# Side-chain replacements in a minibinder against Gp148

The target is Gp148, with the sequence: MRGGVTLEKFQRVSKNDVVTMSFVGYDGVEFTMDLRIEMAMSEHTLNQCLLEQPGKYAWWATVYSDAKAVLEQEEFNLSILEAELGNEARDVIESQGGKATVANVKDYVLVQPQYKELKGSVIWWRGHVSKLKYVVGAFEQRSNSLAQLGAQLRADKKQV

The starting minibinder has the sequence: SSSDDEDEEDEEEEFEEQAKLRRLAAKIFFLIMKKGHNAPSSDFEELSSLARKLHIVSSAMRSGNLNREELEAMEAELES

The predicted pose of the binder on its target:
């Protein structure tokens, strides 16, 4: 549960809104995942969940790590591009008799097609990495919940 | 002025190649997501292959030194 605090009624944001995730492809095609379905567990499915958990967790962690590596590489590329375009902006502005201020250098950089393309890529990867970090965290929590459910069920069987 | 026309064509071609690389990286990632969401654990080899392709394309986006034939082969493989 988000927040970790039990309220008499879940405020406010429905559980479906909180746990539903969408991933948008670069071409705009959407992939949607319902984390409640991915994280489902019960007394009747516990053994299957325990068998599947390490593989699911490892896979999502790998996907997250791969996406994060691409994001970090694009962020580095963006910082290099910003420096190169900043130098270009100063040269152009000064050749036209202007003063290269922080503000007009930034304005020059922001409208360059290369900047827009790379910044868009960074934003795209950052959004997906953020969602994947949440998914990985949810599977970590699921591992603990499965262990606790198993211990509780064994304790309950001792009383029966 | 005449050299400016040649430089413009080269820059336009490089920009388009970078845009293709980014679309290819996103496409590979989307395939990883789609296959992993529905796939049983038996598909780890295929997912590892896709992850390696993602690394190759990502490195090419930084360096610009990916063989065009390799990119085209990779793209054709993904379309199948």
């Amino acid at each position: 549960m988000r927040g970790g605090v039990t309220l008499e009624k879940f405020q406010r944001v429905s559980k479906n809104d909180v746990v539903t995730m969408s991933f948008v492809g670069y071409d705009g095609v959407e992939f949607t995942m319902d984390l409640r379905i991915e994280m489902a567990m019960s007394e009747h499915t516990l053994n299957q969940c325990l068998l599947e958990q390490p593989g699911k967790y490892a896979w999502w962690a790998t996907v997250y790590s791969d996406a994060k590596a691409v994001l970090e590489q694009e962020e580095f590329n963006l910082s290099i591009l910003e420096a190169e375009l900043g130098n270009e902006a100063r040269d152009v502005i000064e050749s036209q008799g202007g003063k290269a201020t922080v503000a007009n250098v930034k304005d020059y950089v922001l409208v360059q097609p290369q900047y827009k393309e790379l910044k868009g890529s960074v934003i795209w990867w950052r959004g997906h990495v953020s969602k994947l970090k949440y998914v990985v965290g949810a599977f970590e929590q699921r591992s603990n919940s499965l262990a606790q459910l198993g211990a509780q069920l064994r304790a309950d069987k001792k009383q029966v | 002025s005449s050299s400016d026309d040649e430089d413009e064509e080269d820059e336009e071609e490089e920009f388009e190649e970078q845009a293709k690389l980014r679309r290819l990286a996103a496409k590979i990632f989307f395939l990883i997501m789609k296959k992993g969401h529905n796939a049983p654990s038996s598909d780890f080899e295929e997912l590892s292959s896709l992850a390696r392709k993602l690394h190759i394309v990502s490195s090419a986006m930084r360096s610009g030194n990916l063989n065009r034939e390799e990119l085209e082969a990779m793209e054709a493989e993904l379309e199948s």

All complexes described here are computed models, and all binding outcomes are predictions drawn from them rather than measurements.

## 1. R23->H

With R23->H in the binder, predicted binding to the target stays about level. In the first helix, arginine and histidine both lie against target Y26. Each has a flat group that can rest on an aromatic ring, which may explain their equivalence. The starting design remains the parent sequence.

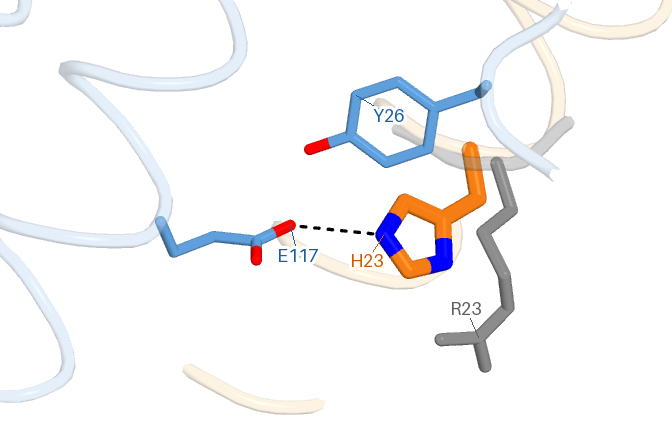
R23->H beside target Y26 and E117, with the old side chain in gray, the new one in orange and target residues in blue. The close-ups each come from a single predicted structure, whose polar contacts are dashed; a bond that most other predictions lack is treated as absent in the text.

## 2. S59->A

Consider S59->A, which leaves modelled binding essentially unchanged. The serine, in the binder's second helix, only grazes target Q73, and alanine makes no lasting contact. The hydroxyl appears to contribute little, and the replacement is not retained.

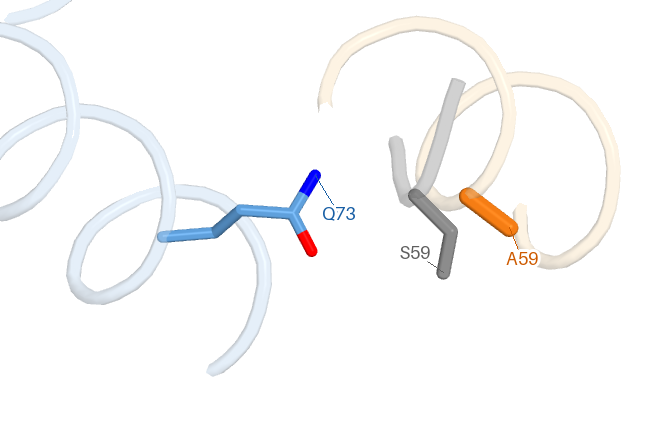
S59->A with target Q73.

## 3. A19->V

Relative to the parent sequence, A19->V gives a better predicted binder. Alanine in the first helix scarcely reaches target E117, whereas valine sits against it. Although glutamate ends in a charge, its stem offers nonpolar surface, which the added methyl groups plausibly cover. V19 is carried forward in the new parent sequence.

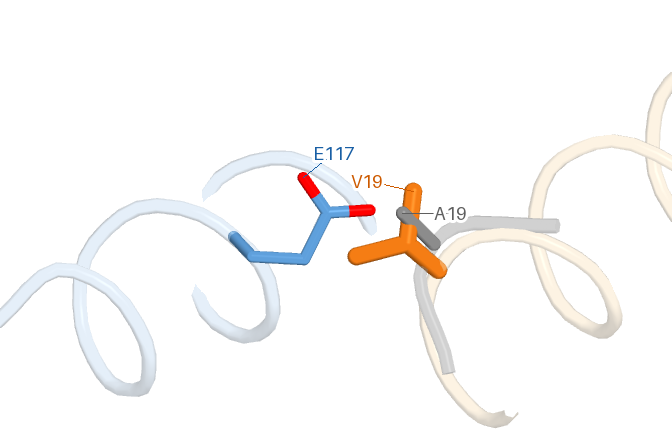
A19->V with target E117.

## 4. L47->M

When L47->M enters the binder, predicted affinity holds. Both side chains reach from the second helix to target W59, whose broad indole ring seems to accept either hydrophobic partner. Binder R22 and P40 gain contacts with target E117 and K56, respectively, without evident benefit. The parent sequence keeps leucine.

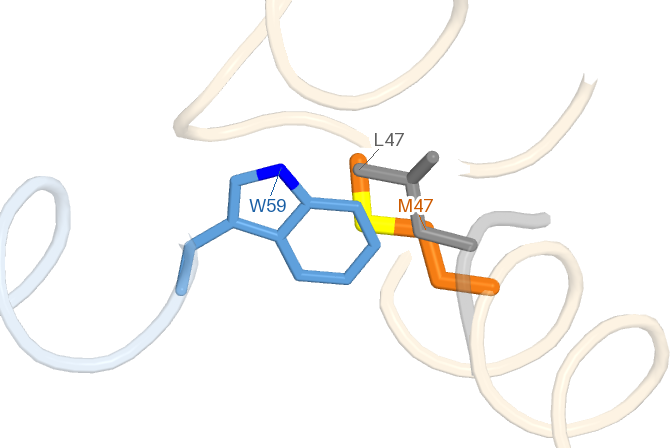
L47->M with target W59.

## 5. R22->S/F30->D

If R22->S/F30->D is made, predicted binding drops sharply, and the binder can no longer be placed reliably on the target. In the parent sequence, the first helix presents R22 for a salt bridge with target E74, while F30 lies against target F23, V24, G25, V29 and F31. Aspartate would bring a charge to that largely nonpolar patch, and serine cannot form the salt bridge. This step cannot separate the two effects, and both replacements are discarded.

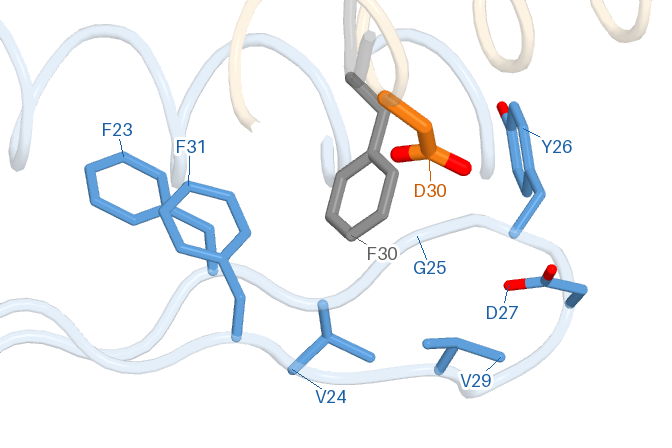
F30->D, with the variant laid onto the earlier design's pose, near target F23, G25, V29 and F31.

## 6. F15->E

Consider F15->E, which worsens predicted binding. The phenylalanine, early in the first helix, covers target P113, Q114 and E117; glutamate merely brushes Q114. It probably suffers from both the loss of the ring and the proximity of acidic E117.

Elsewhere, binder I32, M33 and L54 gain contacts, but binder F30 leaves target F23 and binder H37 loses its hydrogen bond to target E38. F15 is kept.

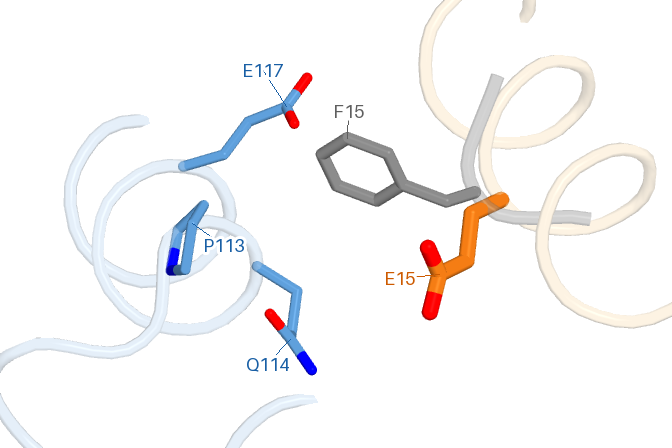
F15->E with target P113, Q114 and E117.

## 7. I32->L

Compared with the parent sequence, I32->L yields a roughly equivalent binder in the predictions. Isoleucine in the first helix rests on target W59, while its differently branched isomer makes only glancing contact. The exact fit here seems to matter little, and isoleucine stays.

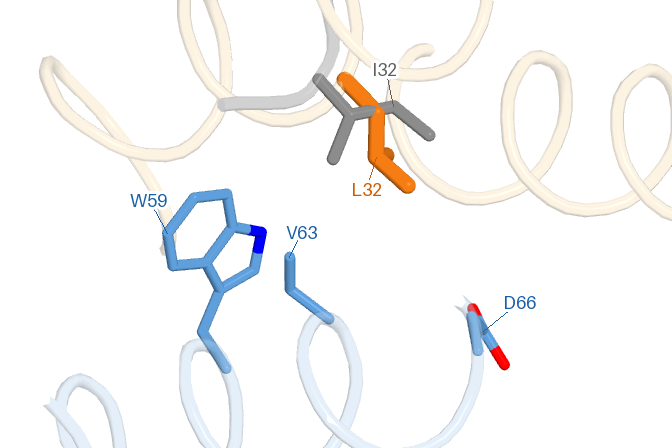
I32->L with target W59, V63 and D66.

## 8. F15->Y/P40->A

When F15->Y/P40->A is introduced, predicted affinity falls. Tyrosine still meets target Q114 but gives up P113 and E117. Binder position 40 lies in a loop, where neither proline nor alanine holds a steady contact. The hydrogen bond from binder H37 to target E38 again disappears, while binder A25, I32 and M33 gain contacts.

The tyrosine hydroxyl may displace the ring, but removing proline could also loosen the loop, so neither replacement can be singled out. Neither is kept.

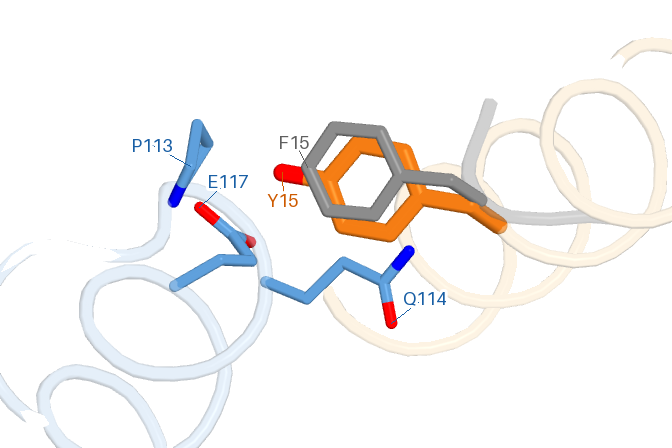
F15->Y with target P113, Q114 and E117.

## 9. F15->V

If the binder receives F15->V, modelled binding goes down. Valine is nonpolar but short, and makes no persistent contact with the target surface that phenylalanine covers. A new salt bridge from binder R22 to target E117 and a contact from binder M33 to target W60 do not compensate. Hydrophobicity without reach appears insufficient, and the parent sequence stands.

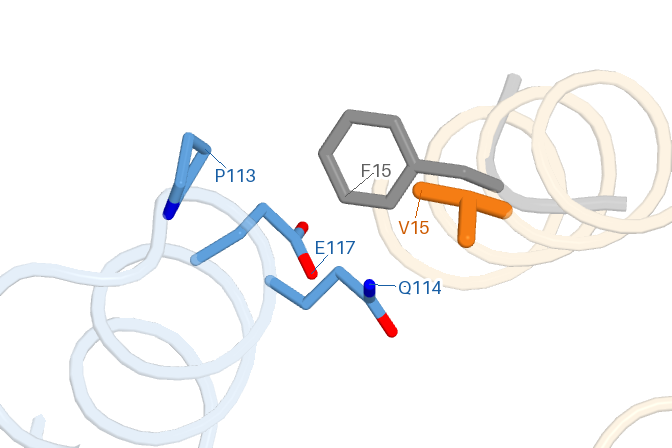
F15->V with target P113, Q114 and E117.

## 10. F15->H

Consider F15->H, which also weakens predicted binding. The smaller, more polar ring does not settle on the target, and binder A26 loses contact with target Y26. Taken together, the variants at position 15 suggest that target P113, Q114 and E117 are best covered by a large, wholly nonpolar ring. Phenylalanine is retained.

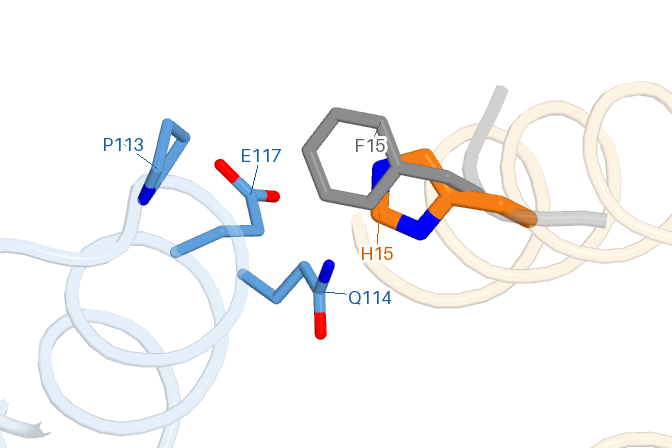
F15->H with target P113, Q114 and E117.

## 11. F30->W/M61->H

Relative to the parent sequence, F30->W/M61->H produces a poorer predicted binder. Tryptophan keeps the contacts with target F23, V24, G25 and F31, but exchanges V29 for E30. In the second helix, methionine lies against target E74, whereas histidine only skims Q73, E74 and N77. Either the bulkier ring at position 30 or the looser fit at position 61 could be responsible, and the pair is dropped.

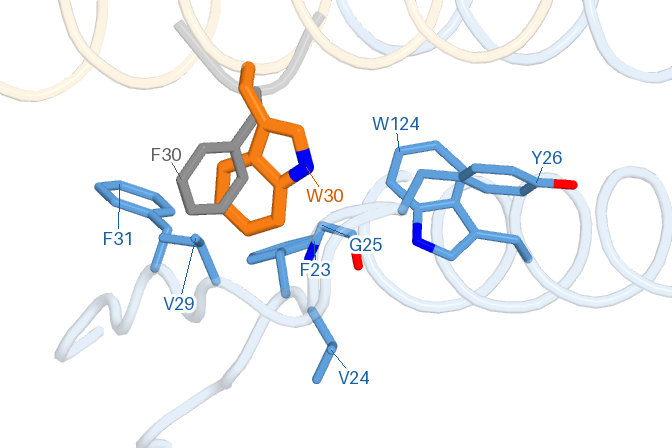
F30->W with target F23, V24, G25, V29 and F31.

## 12. M33->F

When M33->F is placed in the binder's first helix, computed affinity declines. Methionine contacts target F23 and F31; phenylalanine keeps these and also reaches the target's own M33, along with W60 and L132. The wider contact does not explain the loss. One possibility is that a flexible chain fits among these hydrophobic residues with less strain than a rigid ring. Methionine stays.

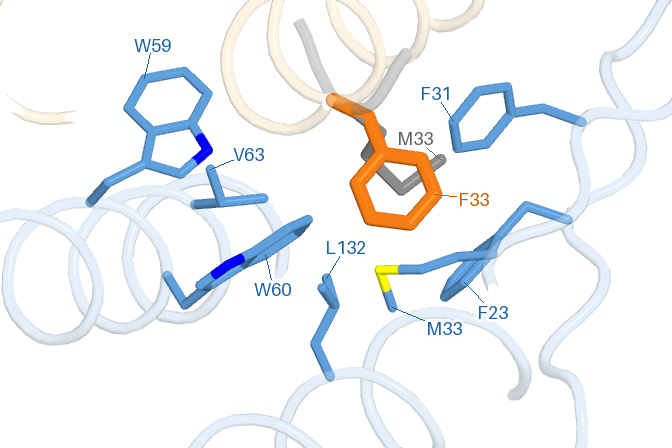
Binder M33->F with target F23, F31, M33, W60 and L132.

## 13. A25->W

If A25->W is made, predicted binding falls steeply and no dependable bound arrangement emerges. The alanine, in the first helix, just reaches target W125. Such a light contact need not mean that there is room to fill, and the indole probably crowds the target's helical surface. The parent sequence is unchanged.

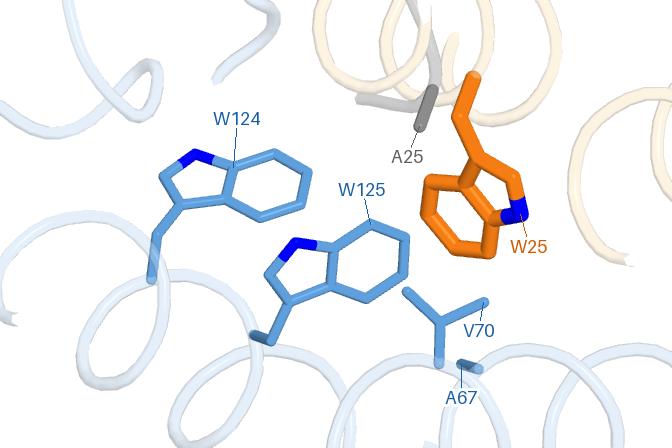
A25->W with target A67, V70, W124 and W125.

## 14. S41->G/S42->N

Consider S41->G/S42->N, which improves predicted binding. Both serines lie in the loop between the binder's first and second helices and have no stable target contact. G41 now lightly touches target G55 and K56, while N42 stays clear. Nearby, binder I32 gains target V63, binder K35 gains target W59 and binder P40 gains target K56, although binder H37 no longer rests against target E38.

Glycine and asparagine both tolerate backbone angles that most residues avoid, so the loop may settle closer to the target. Their individual contributions are unknown, and both join the parent sequence.

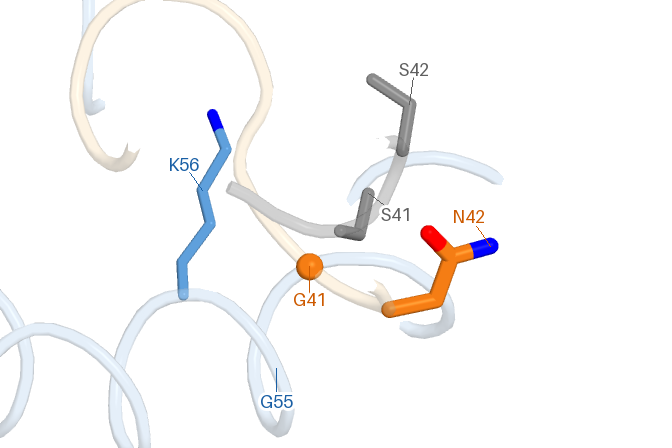
S41->G/S42->N with target G55 and K56.

## 15. M33->F

Relative to the parent sequence with its altered loop, M33->F again gives a weaker predicted binder. Binder M33 now contacts target F23, F31 and W60. Phenylalanine preserves these and adds target M33, and binder S58 gains a hydrogen bond to target Q73. The same result in both backgrounds supports a preference for the flexible side chain, which is retained, though the contacts do not show why.

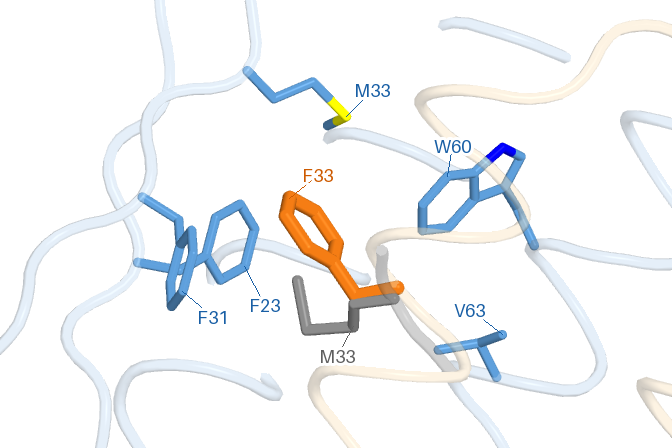
Binder M33->F with target F23, F31, M33, W60 and V63.

## 16. R22->A

When R22->A is introduced, predicted affinity falls a long way, and the model finds no credible placement for the binder. Alanine removes the salt bridge to target E74, together with most of the side chain. The position is evidently sensitive, but this step cannot distinguish the roles of charge, length and polarity. The replacement is discarded.

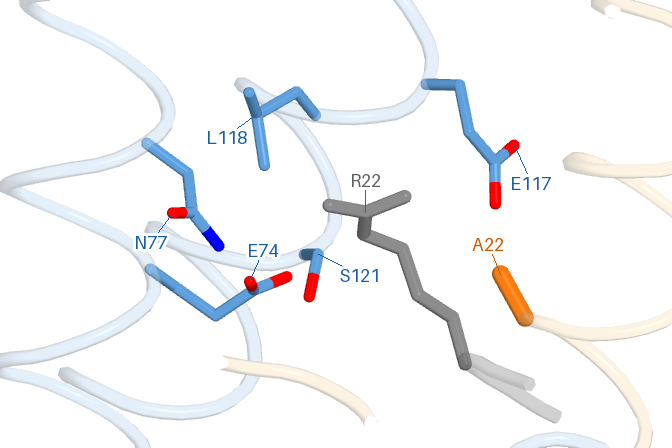
R22->A, with the variant laid onto the earlier design's pose, near target E74, N77 and E117.

## 17. R22->K/F44->I

If R22->K/F44->I is made, predicted binding is much reduced and the binder's position on the target becomes uncertain. Lysine keeps the charge with which R22 pairs with target E74, but lacks arginine's flat guanidinium group. F44, in the second helix, lies against target G55, A58 and W59, a surface that the smaller isoleucine may cover poorly. Either replacement could account for the result, and neither is kept.

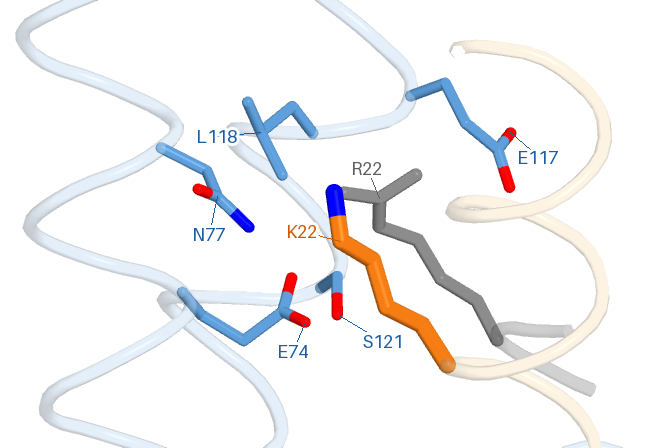
R22->K with target E74, N77 and E117.

## 18. R22->E

Consider R22->E, which greatly improves predicted binding. The salt bridge to target E74 gives way to a close approach of like charges, ordinarily unfavorable, and the binder shifts on the target. Binder R23 forms a salt bridge with target E117, and binder M33 gains target V63. Binder F29 moves onto target D66 and away from W124, H128 and L132.

The local contact does not explain the gain, which more plausibly comes from the shifted arrangement as a whole. Nor is removing arginine enough, since alanine fares far worse. E22 is carried forward.

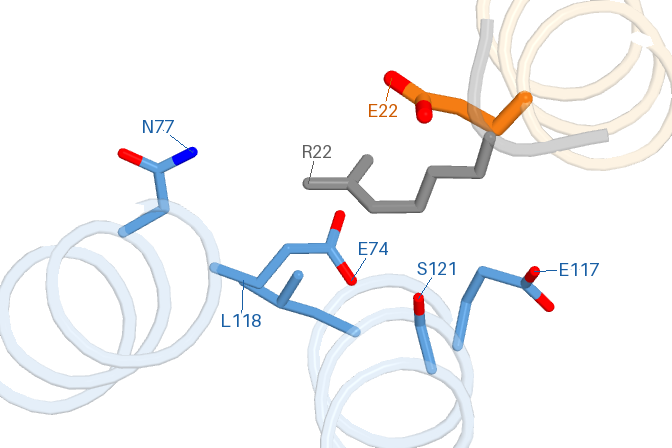
R22->E with target E74, N77 and E117.

## The resulting design

The best design combines A19->V/R22->E/S41->G/S42->N. It is predicted to bind far better than the starting design, with a confidently modelled interface.

Its sequence is: SSSDDEDEEDEEEEFEEQVKLERLAAKIFFLIMKKGHNAPGNDFEELSSLARKLHIVSSAMRSGNLNREELEAMEAELES

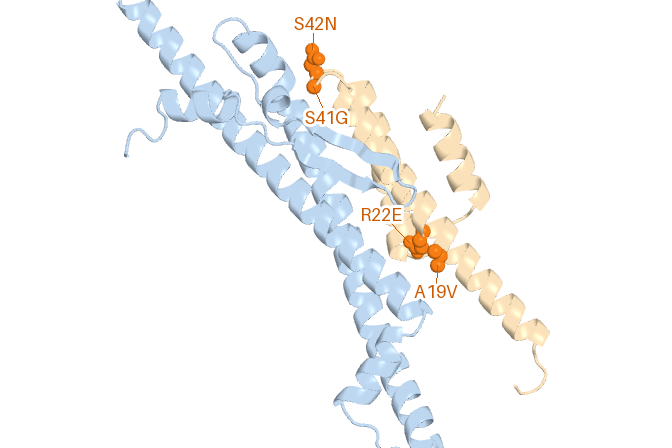
The whole final complex, with the target in pale blue, the binder in pale orange and the side chains that differ from the start as orange spheres.

## What the predictions favor against Gp148

The predictions favor a hydrophobic center on the binder's first helix. Binder F29 lies against target V63, D66, A67 and W125; binder F30 against target F23, W124, W125 and H128; and binder M33 against target F23, F31, W60 and V63. Position 33 does better with methionine than with phenylalanine. Earlier in this helix, phenylalanine at position 15 covers target P113, Q114 and E117, and valine at position 19 extends that coverage. Target W59 takes aliphatic partners from binder I32, L47 and L50, with some latitude at positions 32 and 47 before the shift.

Polar contacts surround this center. Binder R23 and K27 form salt bridges with target E117 and D27, respectively, binder H37 hydrogen-bonds to target E38, and binder H55 and S58 hydrogen-bond to target D66. These are features of the final model whose separate contributions are untested. The predictions also favor glycine and asparagine together at binder positions 41 and 42, and glutamate at position 22 despite its proximity to target E74.

They disfavor short or polar residues at binder position 15, alanine at 22, tryptophan at 25 and phenylalanine at 33. Replacements of binder F30, F44 and M61 appear only in pairs with weaker predicted binding, so they warrant caution without being individually ruled out.